# Mutational analysis of an Fv designed against a DUF2812 protein

The target was a DUF2812 domain-containing protein from Alteromonadaceae: MGLLTGFKKSSLEKKFRKSDWVIIQSIPFAQFEQLIVDYVDSGWEIEDDYVRLQEDTPKWECILKKGTSILTCIWTMKAHGQVYGPSRVLNGLAEKLNMKPTTTISQPWF

The starting Fv, numbered sequentially along each chain, was: VH: QITLKESGPTLVKPTQTLTLTCTFSGFSLDPRRTAISWIRQPPGKALEWLASIYRRGGKTYNPSLKSRLTVTKDTSKNQVVLTMTNMDPVDTATYYCARFYYWRFDYWGQGTLVTVSS VL: DIQMTQSPSSLSTSVGDRVTITCRASQDINKFLAWYQQKPGKAPKLLIYDSTTLQSGVASRFSGSGSGTDFTFTISSLQPEDVATYFCQQSIKLHPTFGQGTKLEIK

This is the structural model for those sequences.
């Protein structure tokens, strides 16, 4: 259990460093739902159909695309909202949320 | 009072491009989760969602029709414009614009029937 | 796409009768279903959203129930002005899909 989680964590963190990606974690429900709406309103496309999210949803995911940029948005009831992708996009979001983007995963949602 | 009204041609020939305008009043797109949507209904058939457009120009399209659809807005005139290319007789329908609010269509225009024939 | 299937396709009943219409989704849509009334030649009117919540200004004789894949719309006592086509819409996705409708007539 811990060994498999540690492998997934390390693999993702390596990808962040290699791709100049960051993650924002522990986003509260209202802000997480709102950021997805804001990205769609700003011309980002949902890769798959957006499925309506509720706060008690155990696990939820969507992928947003604009040009070559990809944002992975994940909600879990226990770890709350996660967004990862290119730092040039997410540094602006982190500033708006008053949250810190990182290249390490402090609380794995998986 | 919230109103929406569709305007544009009622007869279009096959292969032509349809352009429809939705003029709305009594609300703004500024509230969260508010969009103007286009929905069509072929005679005697189910409603089919086409596209939605939001305050800052974000758009969503029916995937099966996306290559034929463009939606734009002019916020200063409270207007939304739908363009649909390469019209075919199977596209004959009543076209509605509606307010999409919080996951539902709470206000609708009267609709405009567009007939596609030679 | 989520397919929405209504039953029956048409229905003829008397004023004062209880009317029941069903809607089935091809996959779990939670409670996220809306019901609309469409009179001939008119635009749809929203009656119920999130399966059970009555839209403001809608008569209390209209009600809805269900969750998951099976949903029911009820008119407790049919009135002459209720002659219309009724249809459902899933609201779980940004790409909404609609039922084919149930035409309601008075005998």
């Amino acid at each position: 259990m811990g060994l498999l989680t540690g492998f997934k964590k390390s693999s993702l963190e390596k990808k962040f460093r290699k791709s100049d990606w960051v993650i924002i974690q522990s986003i509260p429900f209202a802000q997480f739902e709102q950021l997805i709406v804001d990205y769609v309103d700003s011309g980002w496309e949902i890769e798959d159909d957006y499925v309506r999210l509720q706060e008690d949803t155990p696990k939820w995911e969507c992928i947003l695309k604009k040009g070559t940029s990809i944002l992975t948005c994940i909600w879990t009831m226990k770890a709350h909202g996660q967004v990862y992708g290119p730092s040039r996009v997410l540094n602006g979001l982190a500033e708006k949320l008053n949250m810190k983007p990182t290249t390490t995963i402090s609380q794995p949602w998986f | 009072q919230i109103t929406l009204k569709e305007s544009g041609p009622t007869l279009v020939k096959p292969t032509q491009t349809l352009t429809l305008t939705c003029t709305f009043s009594g609300f703004s797109l500024d509230p969260r989760r508010t969009a103007i949507s286009w929905i069509r209904q072929p005679p005697g058939k189910a409603l089919e969602w086409l596209a939605s457009i939001y305050r800052r120009g974000g758009k969503t399209y029916n995937p099966s029709l996306k290559s034929r659809l463009t939606v734009t807005k002019d916020t200063s005139k409270n207007q939304v414009v739908l363009t649909m290319t390469n019209m075919d007789p199977v596209d004959t329908a009543t076209y509605y614009c509606a307010r999409f609010y919080y996951w539902r269509f709470d206000y609708w225009g009267q609709g405009t029937l567009v007939t596609v024939s030679s | 796409d989520i397919q929405m299937t209504q039953s029956p396709s048409s229905l003829s009943t008397s004023v004062g009768d209880r009317v029941t219409i069903t809607c089935r989704a091809s996959q779990d849509i939670n409670k996220f279903l809306a019901w609309y009334q469409q009179k001939p030649g008119k635009a749809p009117k929203l009656l119920i959203y999130d399966s059970t919540t009555l839209q403001s200004g809608v008569a209390s004789r209209f009600s809805g129930s269900g969750s998951g894949t099976d949903f029911t719309f009820t008119i407790s006592s049919l009135q002459p002005e209720d002659v219309a086509t009724y249809f459902c819409q899933q609201s779980i996705k940004l790409h909404p899909t609609f039922g084919q409708g149930t035409k309601l007539e008075i005998k």

All structures and outcomes were computed rather than measured, with each effect judged by comparing predicted interfaces.

## CDR-H2 and the CDR3 loops

When VH R56I and VL D50A were modeled on the starting Fv, the first parent sequence, the complex was severely destabilized. VH R56 had formed a salt bridge with target D41 and hydrogen bonds with target S42 and the D38 backbone, while VL D50 had paired with target R52. The nonpolar replacements could supply none of these side-chain interactions, a plausible reason why the candidate could not be placed reliably on the target.

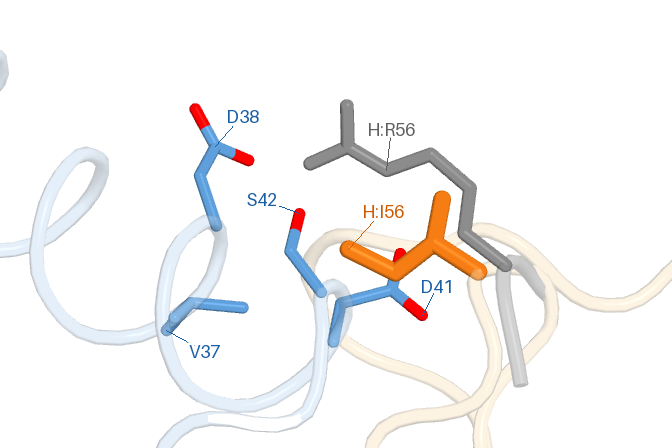
VH R56I is overlaid on the parent pose near target D38, D41 and S42, with the old side chain gray, the new one orange and target residues blue. Throughout, dashed lines are the polar contacts of just the one model drawn; the text counts only contacts that most of the models share.

VH T34D with VH W103F was predicted to make little difference and was not retained. VH position 34 made no lasting contact in either form, and VH F103 lay against target Y50 and R52 as tryptophan had, suggesting that a smaller ring sufficed. VH R104 also came near the like-charged target R52.

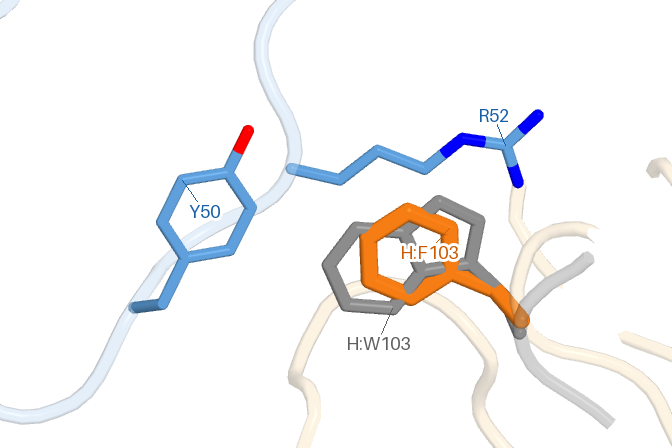
VH W103F is shown beside target Y50 and R52.

Predicted binding after VH R55H, VH G58E and VL S91D fell far below that of the parent sequence, with no dependable binding mode. VH R55 and G58 had both hydrogen-bonded to target D41 through their backbones, whereas VL S91 had only grazed target R52. Glutamate may have constrained the glycine-containing loop or been repelled by the acidic target helix.

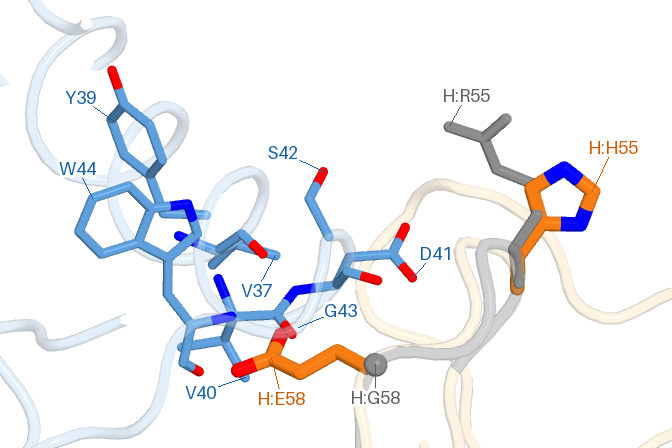
VH G58E and R55H are overlaid on the parent pose near target V40, D41 and G43.

When VH R55H was modeled with VH G58Y and VL S91Y instead, the complex was again strongly destabilized and its geometry uncertain. Added negative charge therefore could not explain both results. Crowding of the backbone bond between VH G58 and target D41 was one possibility, although the other positions could have contributed.

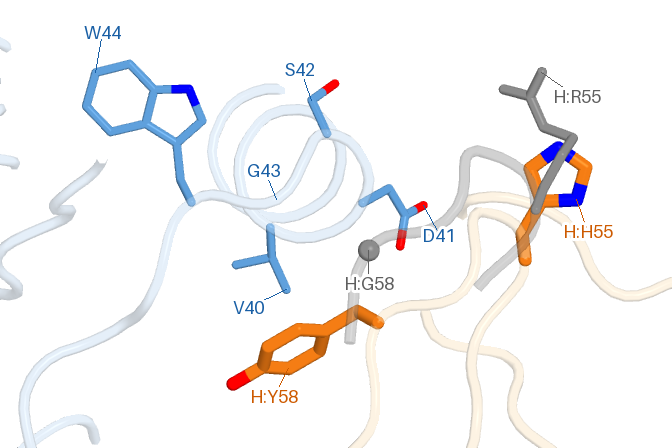
VH G58Y and R55H are shown with target V40, D41 and S42.

The combination of VH W103F, VL I92V and VL L94M was computed to be roughly neutral, leaving the parent sequence unchanged. VH F103 preserved the aromatic packing, and VL V92 lost contact with target V51 but kept the backbone hydrogen bond to target R52. Where leucine had barely reached, the longer VL M94 settled against target V40, I46 and Y50, and VH Y54 also met target V40. This added packing brought no evident net gain.

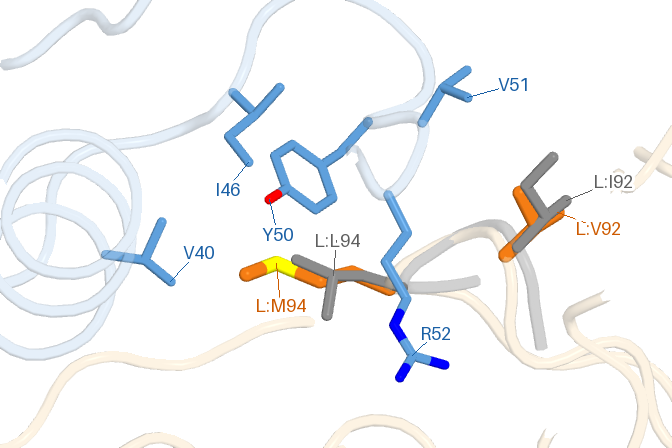
VL L94M and I92V are shown with target V40, I46, Y50, V51 and R52.

According to the model, VH W103Y, VL F32D and VL I92W sharply reduced binding, and no reliable complex emerged. The original residues had surrounded one target loop, with VH W103 against its Y50 and R52, VL F32 against its R52 and Q54, and VL I92 against its V51. Removing one aromatic surface while adding bulk nearby probably spoiled that fit.

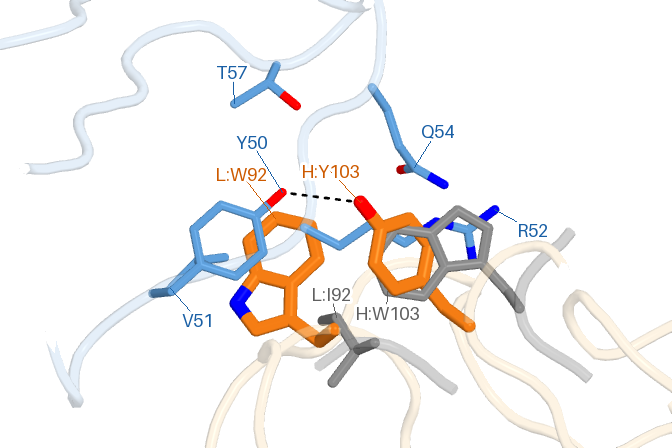
VL I92W and VH W103Y are shown with target Y50, V51, R52 and Q54.

## CDR-H1 and neighboring loops

Modeling VH R32K, G57Q and G58A destabilized the complex. VH K32 only brushed target Q34, to which arginine had hydrogen-bonded, and VH Q57 found no stable partner. VH A58 touched target V40 but lost the backbone bond to target D41. Contacts from VH Y54 and R55 to target D41 also disappeared, as did the salt bridge from VH K66 to target E45, suggesting that replacing the glycines had shifted CDR-H2.

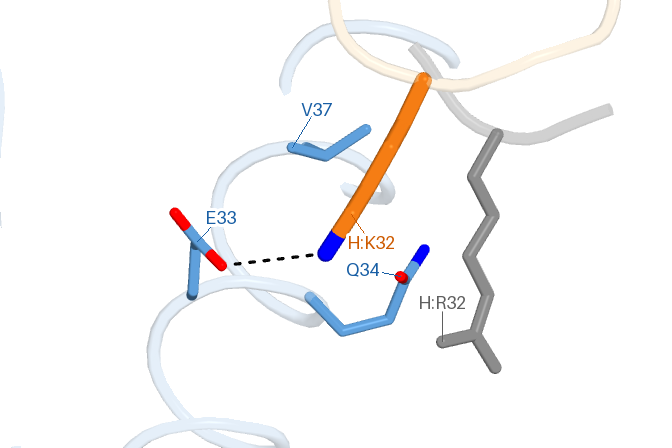
VH R32K is shown beside target E33, Q34 and V37.

VH Y102D, VH W103F and VL I92V gave a predicted improvement, and this candidate became the parent sequence. VH D102 formed a salt bridge with target R52, where tyrosine had made no persistent contact. VH F103 kept its packing, and VL V92 kept its backbone bond while releasing target V51. Elsewhere, VL H95 engaged target D49 and VL L94 met target V40. Because the other two mutations had appeared together in a neutral candidate, the new charge pair was the likeliest cause, though it was never tested alone.

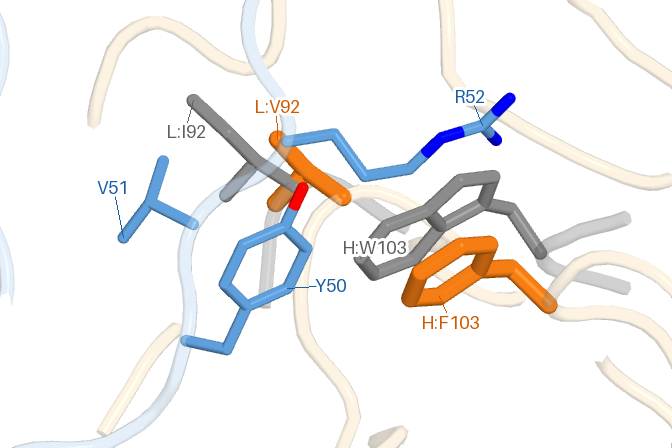
VL I92V and VH W103F are shown with target Y50, V51 and R52.

Predicted binding after VH S28P, R32E and F100L rose, and all three were carried forward. VH E32 still rested against target Q34 but gave up the salt bridge to target D38 that arginine had made in the parent sequence. VH positions 28 and 100 had no consistent target contact before or after. VL K93 regained a salt bridge to target D49, while hydrogen bonds from VH R55 and VL H95 were lost. These contacts did not readily explain the gain.

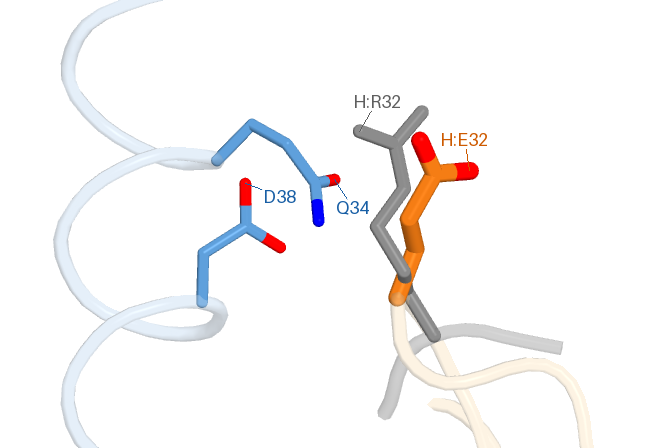
VH R32E is shown beside target Q34 and D38.

## CDR-H2 and the light-chain loops

When VH Y54H, VL V92G and VL K93R were modeled, the complex was essentially unaffected, and the parent sequence stood. VH H54 kept contact with target D41 but not V40, and VL R93 lay against target D49 and V51 without lysine's salt bridge. VL G92 preserved the bond to target R52, as befitted a main-chain interaction. A new backbone bond between VL L94 and target Y50 may have offset the losses.

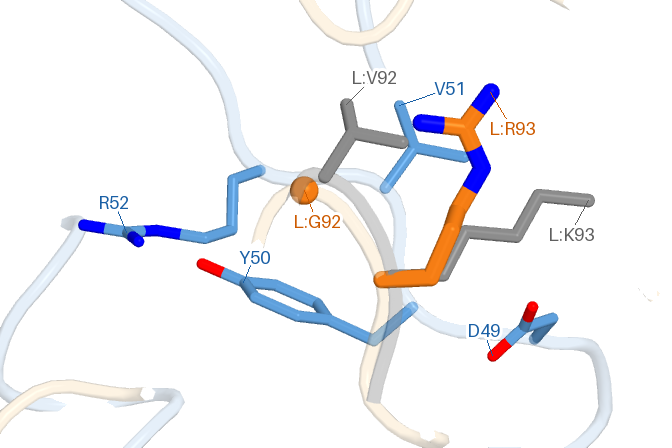
VL K93R and V92G are shown with target D49, Y50, V51 and R52.

VH Y54W, R55H and R56K amounted to a predicted tie and were not adopted. VH K56 lost arginine's salt bridges to target D38 and D41 and its hydrogen bond to target S42, and it approached the like-charged target K96. In possible compensation, the larger VH W54 reached target V37, as did VH F103, and VH H55 made a backbone bond to target D41. Arginine at VH position 56 was thus replaceable in this setting.

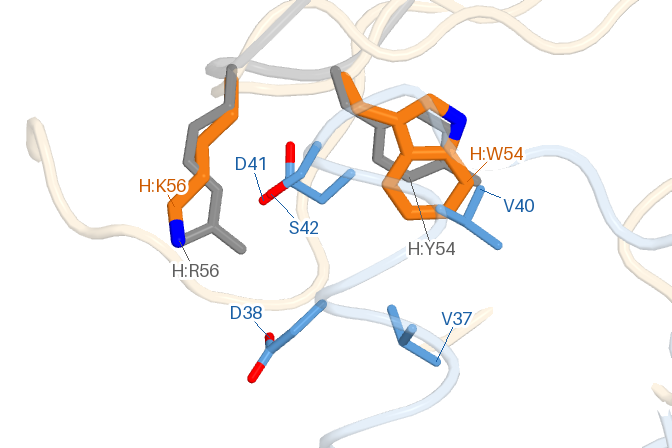
VH R56K and Y54W are shown with target V37, D38, V40, D41 and S42.

Computed binding after VH T60F and VL K93Y dropped steeply, leaving no trustworthy pose. VH T60 had only skimmed target V40, whereas VL K93 had lain along target V51 and paired with target D49. Since that salt bridge had been lost earlier without net cost, poor accommodation of one or both rings seemed the better explanation.

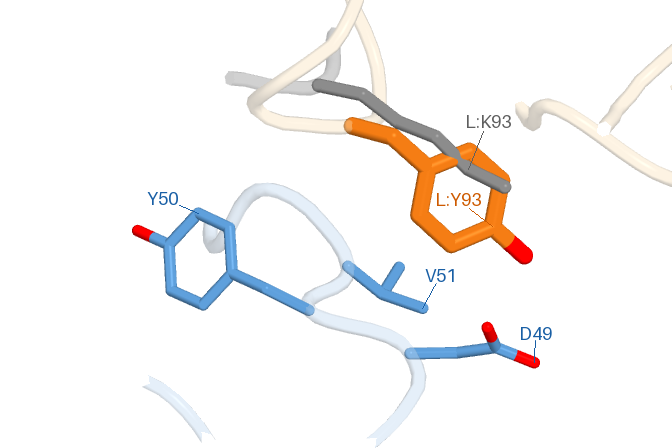
VL K93Y is shown beside target D49, Y50 and V51.

With VL N30V and K31L, the modeled complex was about as stable as before, and neither mutation was kept. VL V30 sat more closely against target Q54, VL L31 remained at its fringe, and VH F103 gained contact with target V37. Extra hydrophobic surface beside a polar residue apparently offered little.

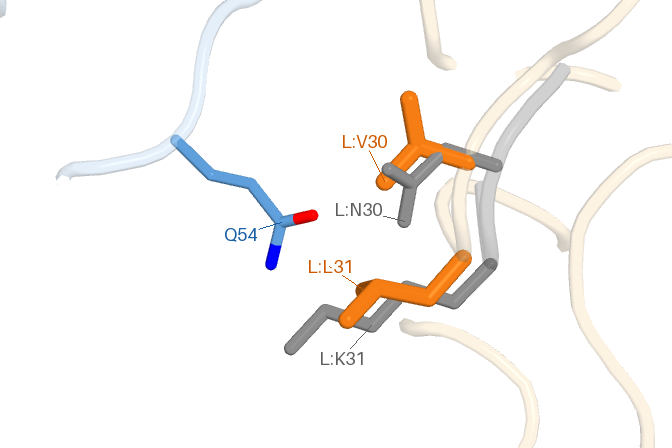
VL N30V and K31L are shown beside target Q54.

## The surface around target V40 and D41

VH R33G with VL L94M produced a predicted improvement and defined the next parent sequence. VH R33 had by then no steady partner, whereas glycine formed a backbone hydrogen bond to target D41. VL M94 added target V40 to leucine's contacts with target I46 and Y50. VH F103 also reached target V37, while VH R56 lost its salt bridge to target D38. Closer backbone approach and fuller nonpolar packing could both have helped, although methionine had earlier appeared in a neutral candidate.

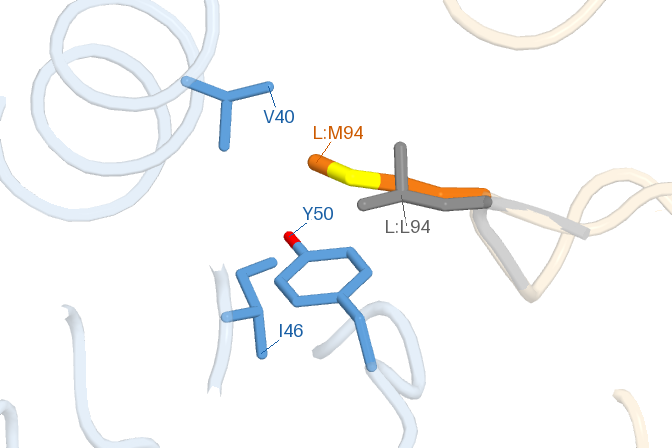
VL L94M is shown with target V40, I46 and Y50.

Relative to this parent sequence, VH G58Y, VH D102S and VL S91D greatly lowered predicted binding, and the Fv had no well-defined placement. Serine could not keep the salt bridge to target R52, and tyrosine may have obstructed the VH backbone's approach to target D41. Aspartate at VL position 91, where serine had lightly touched target R52, did not rescue the combination.

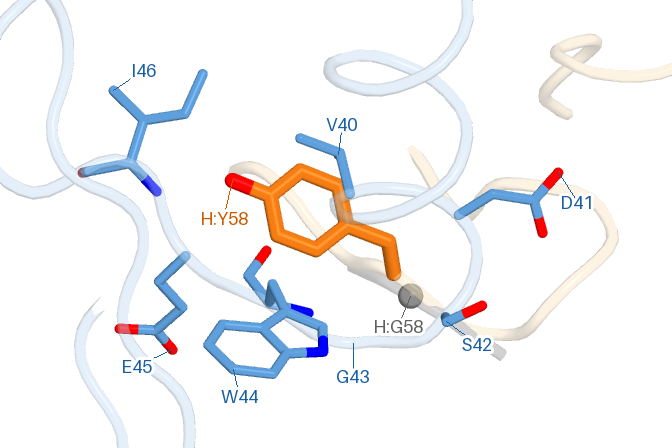
VH G58Y is overlaid on the parent pose near target V40, D41, G43 and E45.

## The interface as a whole

The best design carried VH S28P, R32E, R33G, F100L, Y102D and W103F, together with VL I92V and L94M. It was predicted to bind far better than the starting Fv, although confidence in its interface was only moderate.

Its sequence was: VH: QITLKESGPTLVKPTQTLTLTCTFSGFPLDPEGTAISWIRQPPGKALEWLASIYRRGGKTYNPSLKSRLTVTKDTSKNQVVLTMTNMDPVDTATYYCARLYDFRFDYWGQGTLVTVSS VL: DIQMTQSPSSLSTSVGDRVTITCRASQDINKFLAWYQQKPGKAPKLLIYDSTTLQSGVASRFSGSGSGTDFTFTISSLQPEDVATYFCQQSVKMHPTFGQGTKLEIK

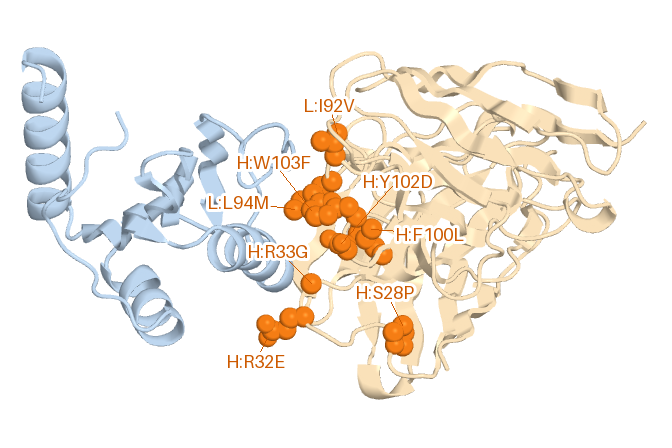
The final complex is shown with the target pale blue, the binder pale orange and side chains that differ from the start as orange spheres.

The predictions favored a binder that engaged two target regions. On the helix, target D41 received backbone hydrogen bonds from VH G33 and G58, aromatic packing from VH Y54 and a salt bridge from VH R56. In the loop, target R52 was met by an acid at VH 102, aromatic rings at VH 103 and VL 32, and the backbone of VL 92, where isoleucine, valine and glycine were all tolerated. A flexible nonpolar side chain at VL 94 covered target V40, I46 and Y50, while a long basic one at VL 93 suited target D49 and V51.

The predictions disfavored every candidate that replaced VH G58 or enlarged VL S91, as well as those that removed the charges at VH 56 and VL 50, made VL 32 acidic, or placed large rings at VH 60, VL 92 or VL 93. Because these mutations were tested in groups, each warning was provisional. Overall, the models favored keeping the backbone close to target D41, complementing the charges of target D41 and R52, and avoiding bulk at the positions where the two backbones met.